User: A helical phenylalanine lies amid the binding site on my target, the ribosomal protein S18 acetylase RimI from Marinococcus.

Target: MIRLVQEEDYEAVRRVAELTWEHTYKNLIPARTREAFIDAAYSKKMFDVKRGESIFLAAVTESVLIGYINVLQQEEAELAALYVLPEYQRAGWGQKLFDAGMEYISAEKKTVTVYVEEGNTRAEAFYEKQGFRETERFTEMFMATPLKTIKMERGLPR

Starting minibinder: SFLRAVRKLVKEAKKYYSPEDYKELLENMKDRFLDIVENGDDLSPPGRAVVRRAAESLEEFFEENQ

Predicted structure:
Amino acid sequence: MIRLVQEEDYEAVRRVAELTWEHTYKNLIPARTREAFIDAAYSKKMFDVKRGESIFLAAVTESVLIGYINVLQQEEAELAALYVLPEYQRAGWGQKLFDAGMEYISAEKKTVTVYVEEGNTRAEAFYEKQGFRETERFTEMFMATPLKTIKMERGLPR
Amino acid sequence: SFLRAVRKLVKEAKKYYSPEDYKELLENMKDRFLDIVENGDDLSPPGRAVVRRAAESLEEFFEENQ
């Protein structure tokens, strides 16, 4: 099922983030560095802020939280995170999280945006299937490191 | 990439945290990254460079948003 993230979900959400990051970075970034980042990004304070200030939904199956979506709403909507545990991927949970997230967006928003790293073809293909289209491609410098990004947008029904 | 994730975290924290909490988050994460660079186990030269760049990026971003 898909439901709002609750206060008691903190450890489960943090674990999904940790396992997703381990899967992605285990051969690139040291474990201690990943832990330091997770401590900051998935602190209790950040978790509480996301629950109070954003659309924050969990996917739960067999009483286990296995994924989540976070959507920010300012001028327009931005899909900030969509994660599903690797062993539950390709079983429609990403789609269910996405559809539920879109239903929560305020009626006055006309578009939703997602930013995808250039070369992440799996993520790009997923969002294309959801009706997103590339609208911009740009490079941001973070220190001397270029971060190549694809901006993708989708219209929202009225 | 790891640096992209760090940059995203900094932007989110700036948006939601008080100035004092934002400053504390950046300094704490920078200090932990520098400690890992100096005392990290099994840190390859490329891995060390990435973590050091992340720590430097945090310092620059903090200074720009003072």

Advisor: That is target F37, which faces the binder's first helix. Every structure and outcome here is computed, and nothing is measured in a lab.

User: Take binder changes A13L+D21Q+F33N. A13 grazes target M46, D21 salt-bridges target K45, and F33 rests on target T33 and A36.

Advisor: The variant ranks lower, so the start remains the working design. No reliable pose emerges; losing a charge pair and an aromatic contact may be responsible.

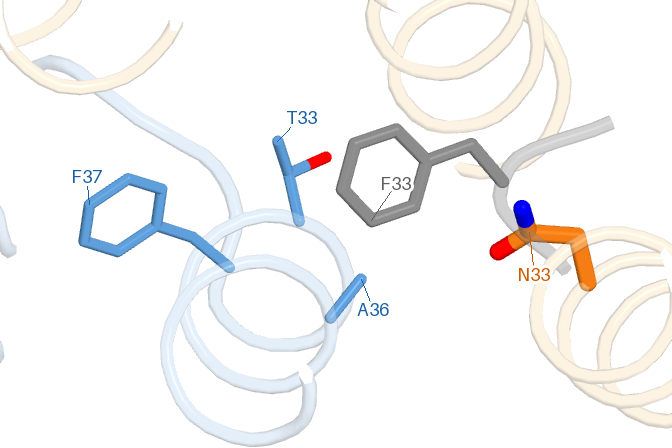
F33N near target T33, A36 and F37, with the old side chain gray, the new orange and target residues blue. Here and below, any dashes link polar atoms that lie close in one sampled model; the text follows the consensus of the predictions, so the two can differ.

User: And Y17L+E56N? Loop residue Y17 hydrogen-bonds to target S43 and touches K45 and M46; E56, in helix 3, meets target M143.

Advisor: Computed binding goes up sharply, making this the working design. The pose shifts, L17 keeps target M46, and N56 has no lasting contact. Leucine may suit that greasy methionine, but neither change is isolated.

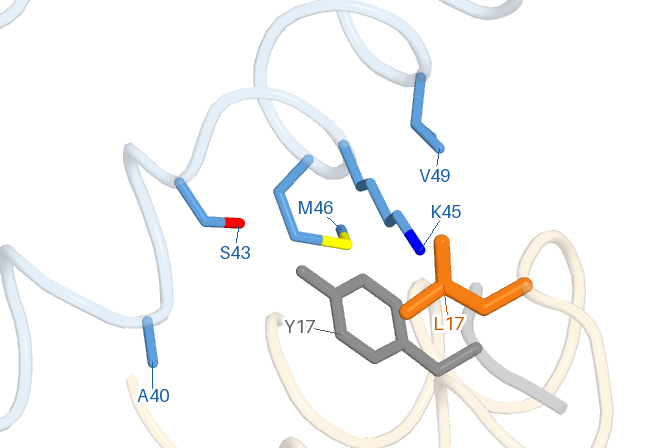
Y17L near target S43, K45 and M46.

User: What about R4W+A5Y+L43W? R4 pairs with target E78 and touches Y115, A5 meets target F37, and L43 brushes target P30 and M143.

Advisor: The predicted effect is neutral, so nothing carries forward. W4 keeps target Y115, Y5 adds target W21, and W43 settles onto target P30 and M143. Extra packing may offset the lost salt bridge.

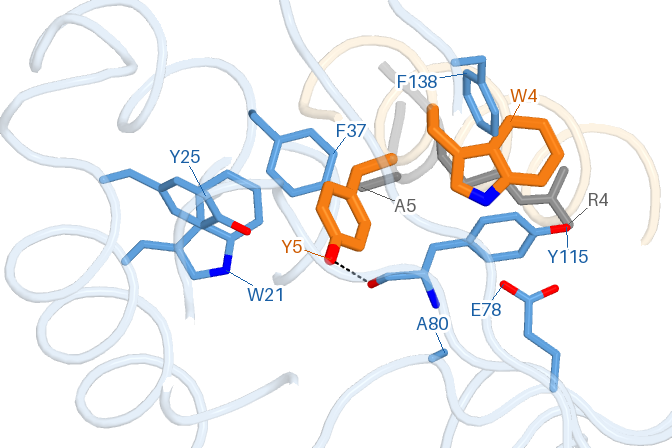
A5Y and R4W near target W21, F37, E78 and Y115.

User: Consider L9W+E12F in helix 1. L9 lies against target F37, A40, A41 and M46; E12 touches target L72.

Advisor: It ranks about level, and the working design stays. W9 keeps the same partners, while F12 spreads to target residues including M46, V49 and E53. Bulk seems tolerated here without being rewarded.

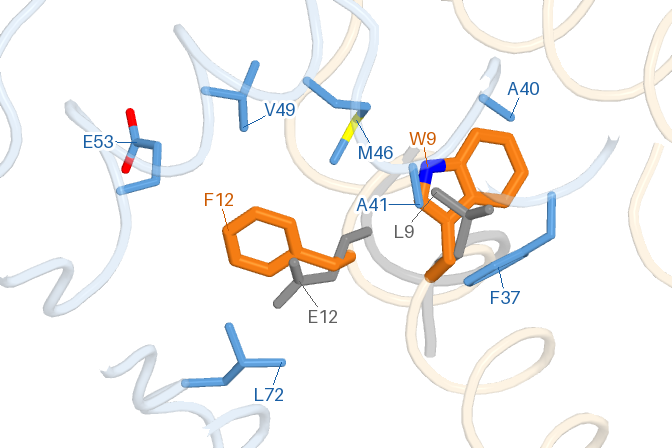
E12F and L9W near target F37, M46, V49 and L72.

User: How about L3V+S57W? L3 touches target E140 and F142; S57, in helix 3, has no regular partner.

Advisor: Computed binding holds steady, and neither is kept. V3 retains its neighbours and W57 reaches target M141, F142 and M143, perhaps merely replacing contacts that binder I36 and L58 lose.

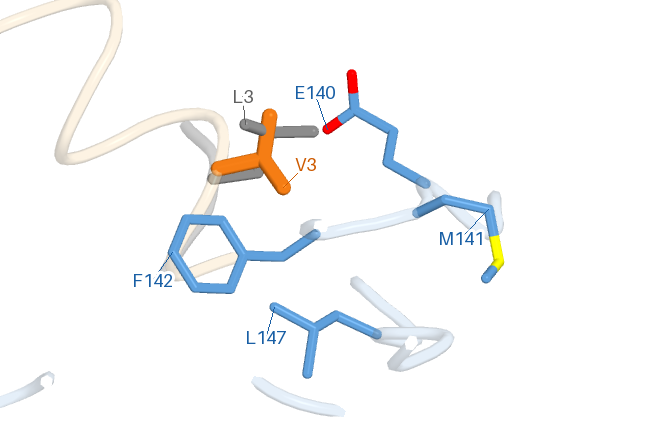
L3V near target E140 and F142.

User: And S57I alone, replacing that same serine?

Advisor: It outperforms the working design in silico and replaces it. I57 has no stable target contact either, so the effect is probably indirect. Binder M29 gains target A40, and binder V51 gains target P30 and T33.

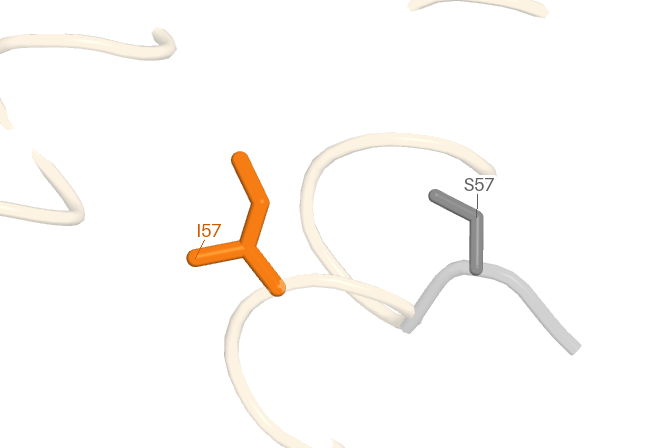
S57I, with the old binder laid onto the new pose and no target residue close enough to draw.

User: Take F2Y+R4L+N39E. F2 nestles among target W21, I29, T33 and F37; R4 holds target E78 and Y115; N39 skims target R32.

Advisor: The predicted effect is negative, so these are dropped. Y2 hydrogen-bonds with target Y25 and T33, E39 salt-bridges target R32, and L4 keeps only target Y115. Burying a hydroxyl or losing the E78 pairing could be the cost.

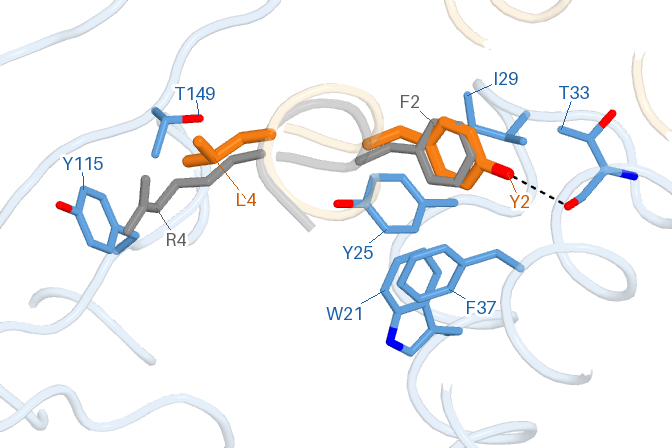
F2Y and R4L near target W21, Y25, T33 and Y115.

User: What of R32W+V51L? Binder R32, in helix 2, touches target A36 and salt-bridges D39; V51 meets target P30 and T33.

Advisor: This ranks far lower and is discarded. W32 lies on target E35, A36 and D39, and L51 loses target P30. An uncharged ring probably suits that acidic patch poorly, though either change could matter.

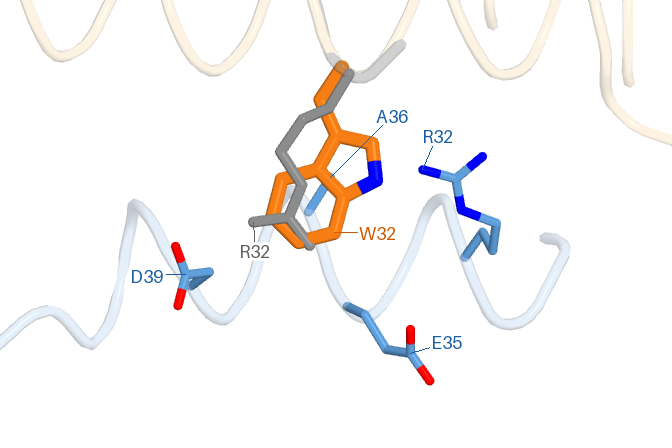
Binder R32W near target E35, A36 and D39.

User: And R4M+K8R+E12V? R4 and K8 both salt-bridge target E78, with R4 also on target Y115; E12 touches target L72.

Advisor: Computed binding goes up, and all three join the working design. M4 keeps target Y115, and V12 adds target M46. R8 retains the bridge, touches target L72 and hydrogen-bonds to target A80's backbone. Arginine's reach may help, as may removing an acid beside a leucine.

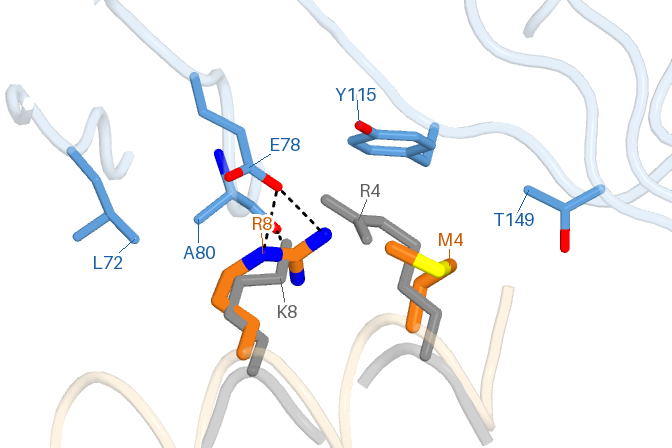
K8R and R4M near target L72, E78, A80 and Y115.

User: Consider S1W+L3N+N39D. S1 touches target E117 and hydrogen-bonds to T149, L3 now meets target L147, and N39 grazes target R32.

Advisor: The variant underperforms in silico and is set aside. W1 reaches target W21, Y25 and Y115, N3 hydrogen-bonds to target E140 and M141, and D39 pairs with target R32. These gains don't explain the decline.

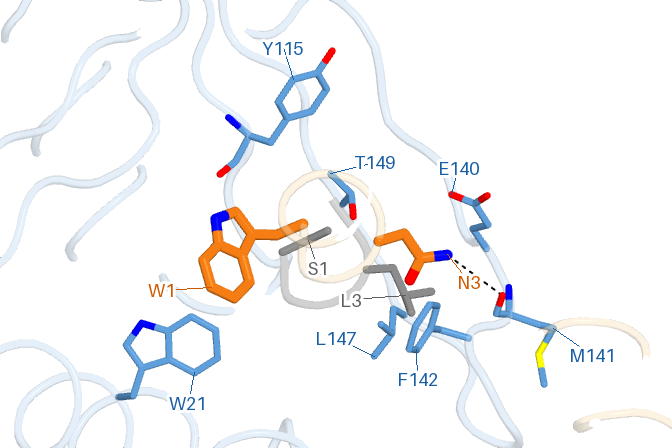
S1W and L3N near target W21, Y115, E140 and F142.

User: How about R8N+I36S+L43M? R8 engages target L72, E78 and A80; I36 leans on target R32 and T33; L43 meets target P30.

Advisor: The ranking hardly moves, so none is adopted. N8 hydrogen-bonds to target E78, S36 to target T33, and M43 keeps target P30. A neutral hydrogen bond may substitute for the salt bridge.

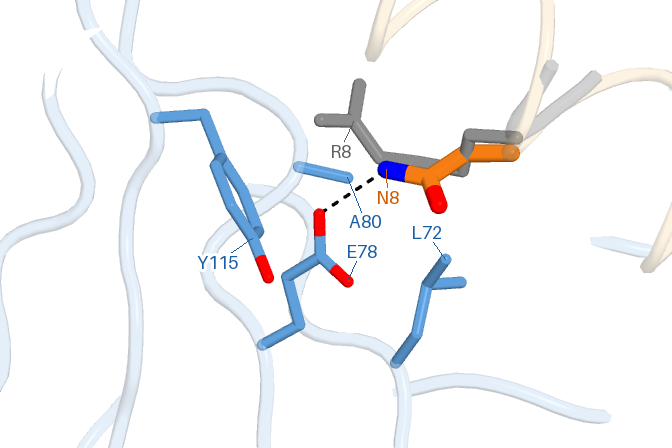
R8N near target L72, E78 and A80.

User: And K15E? K15 only brushes target Q74.

Advisor: Computed binding is essentially unchanged, and lysine stays. E15 finds no steady partner, suggesting that charge matters little at this edge.

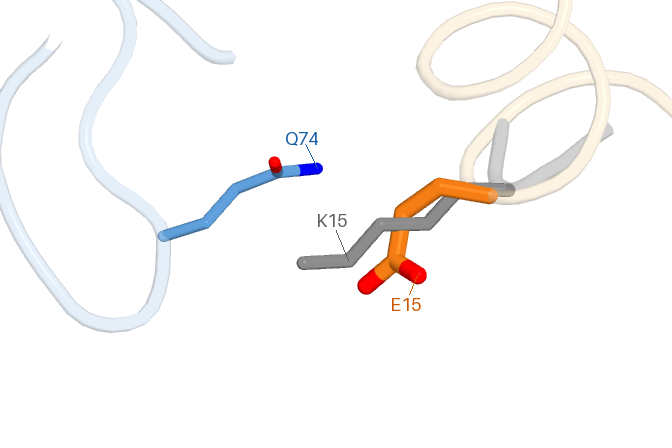
K15E near target Q74.

User: Take M4L+Y16G. M4 rests on target Y115, and Y16 covers target V49 and E53.

Advisor: Computed binding goes down, so the working design stands. L4 keeps target Y115, but G16 scarcely reaches target V49. Glycine removes the ring and may loosen helix 1, though leucine could contribute too.

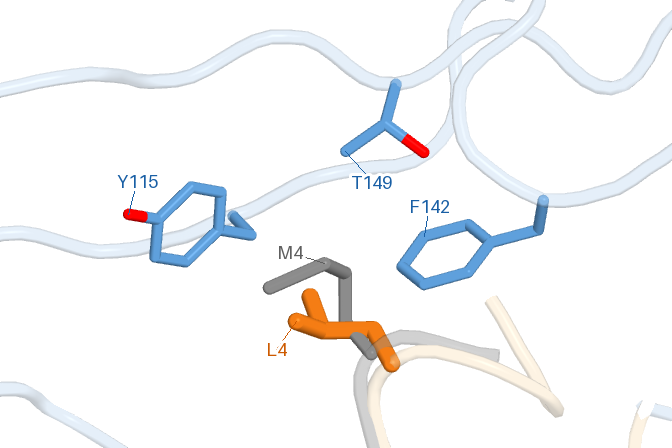
M4L near target Y115, F142 and T149.

User: What about V6W+P45Q? V6 sits on target F37; P45, in helix 3, skims target T145.

Advisor: The predicted effect is strongly negative, and both are dropped. W6 adds target A36, Q45 stays peripheral, and binder L25 and M29 lose contacts around target F37, A40 and M46. Tryptophan may wedge helix 2 aside, although losing proline could also matter.

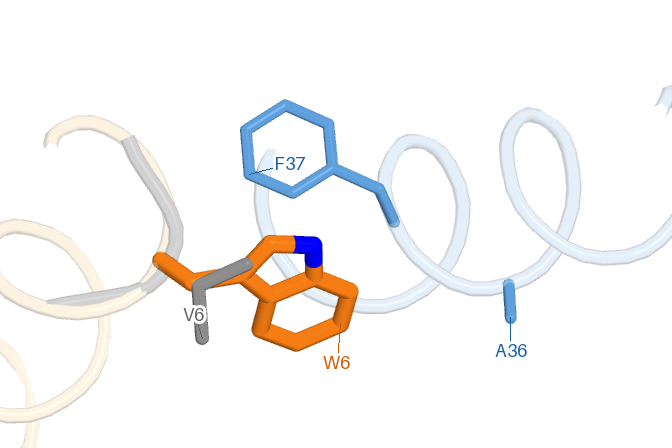
V6W near target A36 and F37.

User: Consider L9F+L17F+R32K. L9 contacts target F37, A40, A41 and M46; L17 meets target M46; binder R32 holds target A36 and D39.

Advisor: It ranks lower and isn't kept. F9 retains its partners and F17 adds target K45, but K32 loses the salt bridge. Lysine may lack the reach, or a ring at 17 may disturb nearby packing.

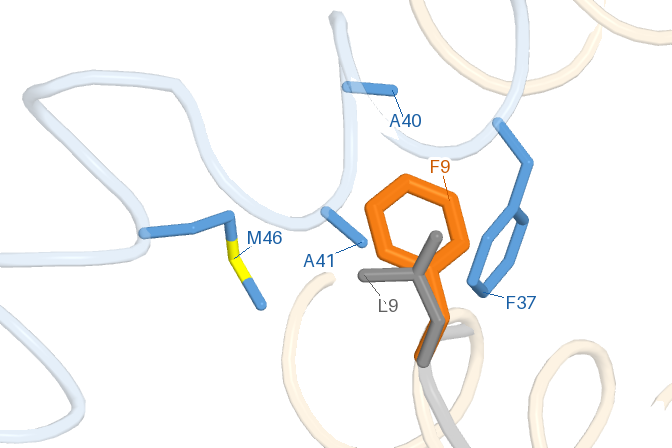
L9F near target F37, A40, A41 and M46.

User: And V12Q+G40Q? V12 touches target M46 and L72; loop residue G40 grazes target R32.

Advisor: This ranks higher and becomes the working design. Q12 keeps only target L72 and Q40 remains marginal, while binder D35 gains a salt bridge to target R32. The benefit may therefore be indirect.

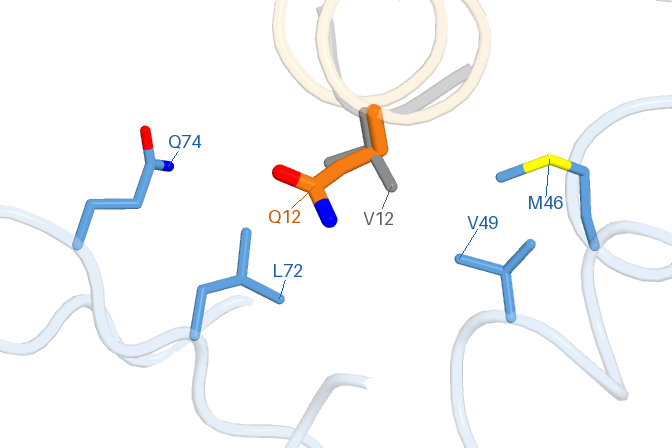
V12Q near target M46, V49, L72 and Q74.

User: Which design is best overall?

Advisor: That one, carrying R4M+K8R+E12Q+Y17L+G40Q+E56N+S57I. It ranks far higher than the start, with a confidently predicted interface.

Final sequence: SFLMAVRRLVKQAKKYLSPEDYKELLENMKDRFLDIVENQDDLSPPGRAVVRRAANILEEFFEENQ

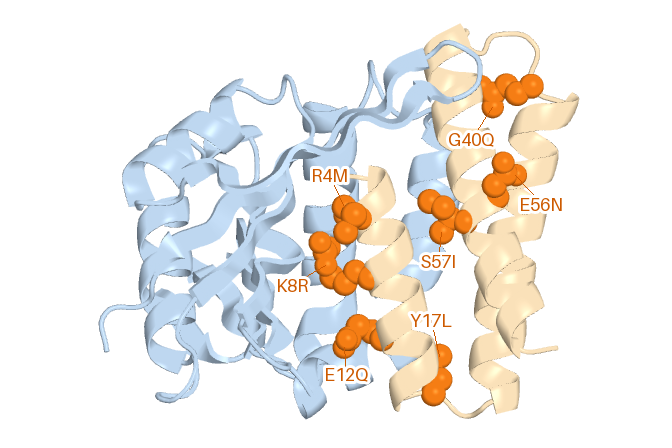
The final complex, with the target pale blue, the binder pale orange and side chains differing from the start as orange spheres.

User: What does this target want from a binder?

Advisor: The predictions favor a hydrophobic face on helix 1 around target F37: phenylalanine at binder position 2, compact valine at 6 and leucine at 9. Alongside, the preferred design places methionine at 4 against target Y115, a hydrogen-bond donor at 8 toward target E78, and an uncharged residue at 12.

They also favor tyrosine at 16 over target V49, leucine at 17 on target M46, arginine at 32 against target D39, and keeping binder D21 and F33. Isoleucine at 57 is the only gain isolated by a single change, so the other preferences are tentative.

Changes to avoid, all seen in lower-ranking combinations, include bulk at 6, glycine at 16, leucine at 4, acids at 39 and replacing binder R32. Extra aromatic contact alone does not reliably raise predicted binding.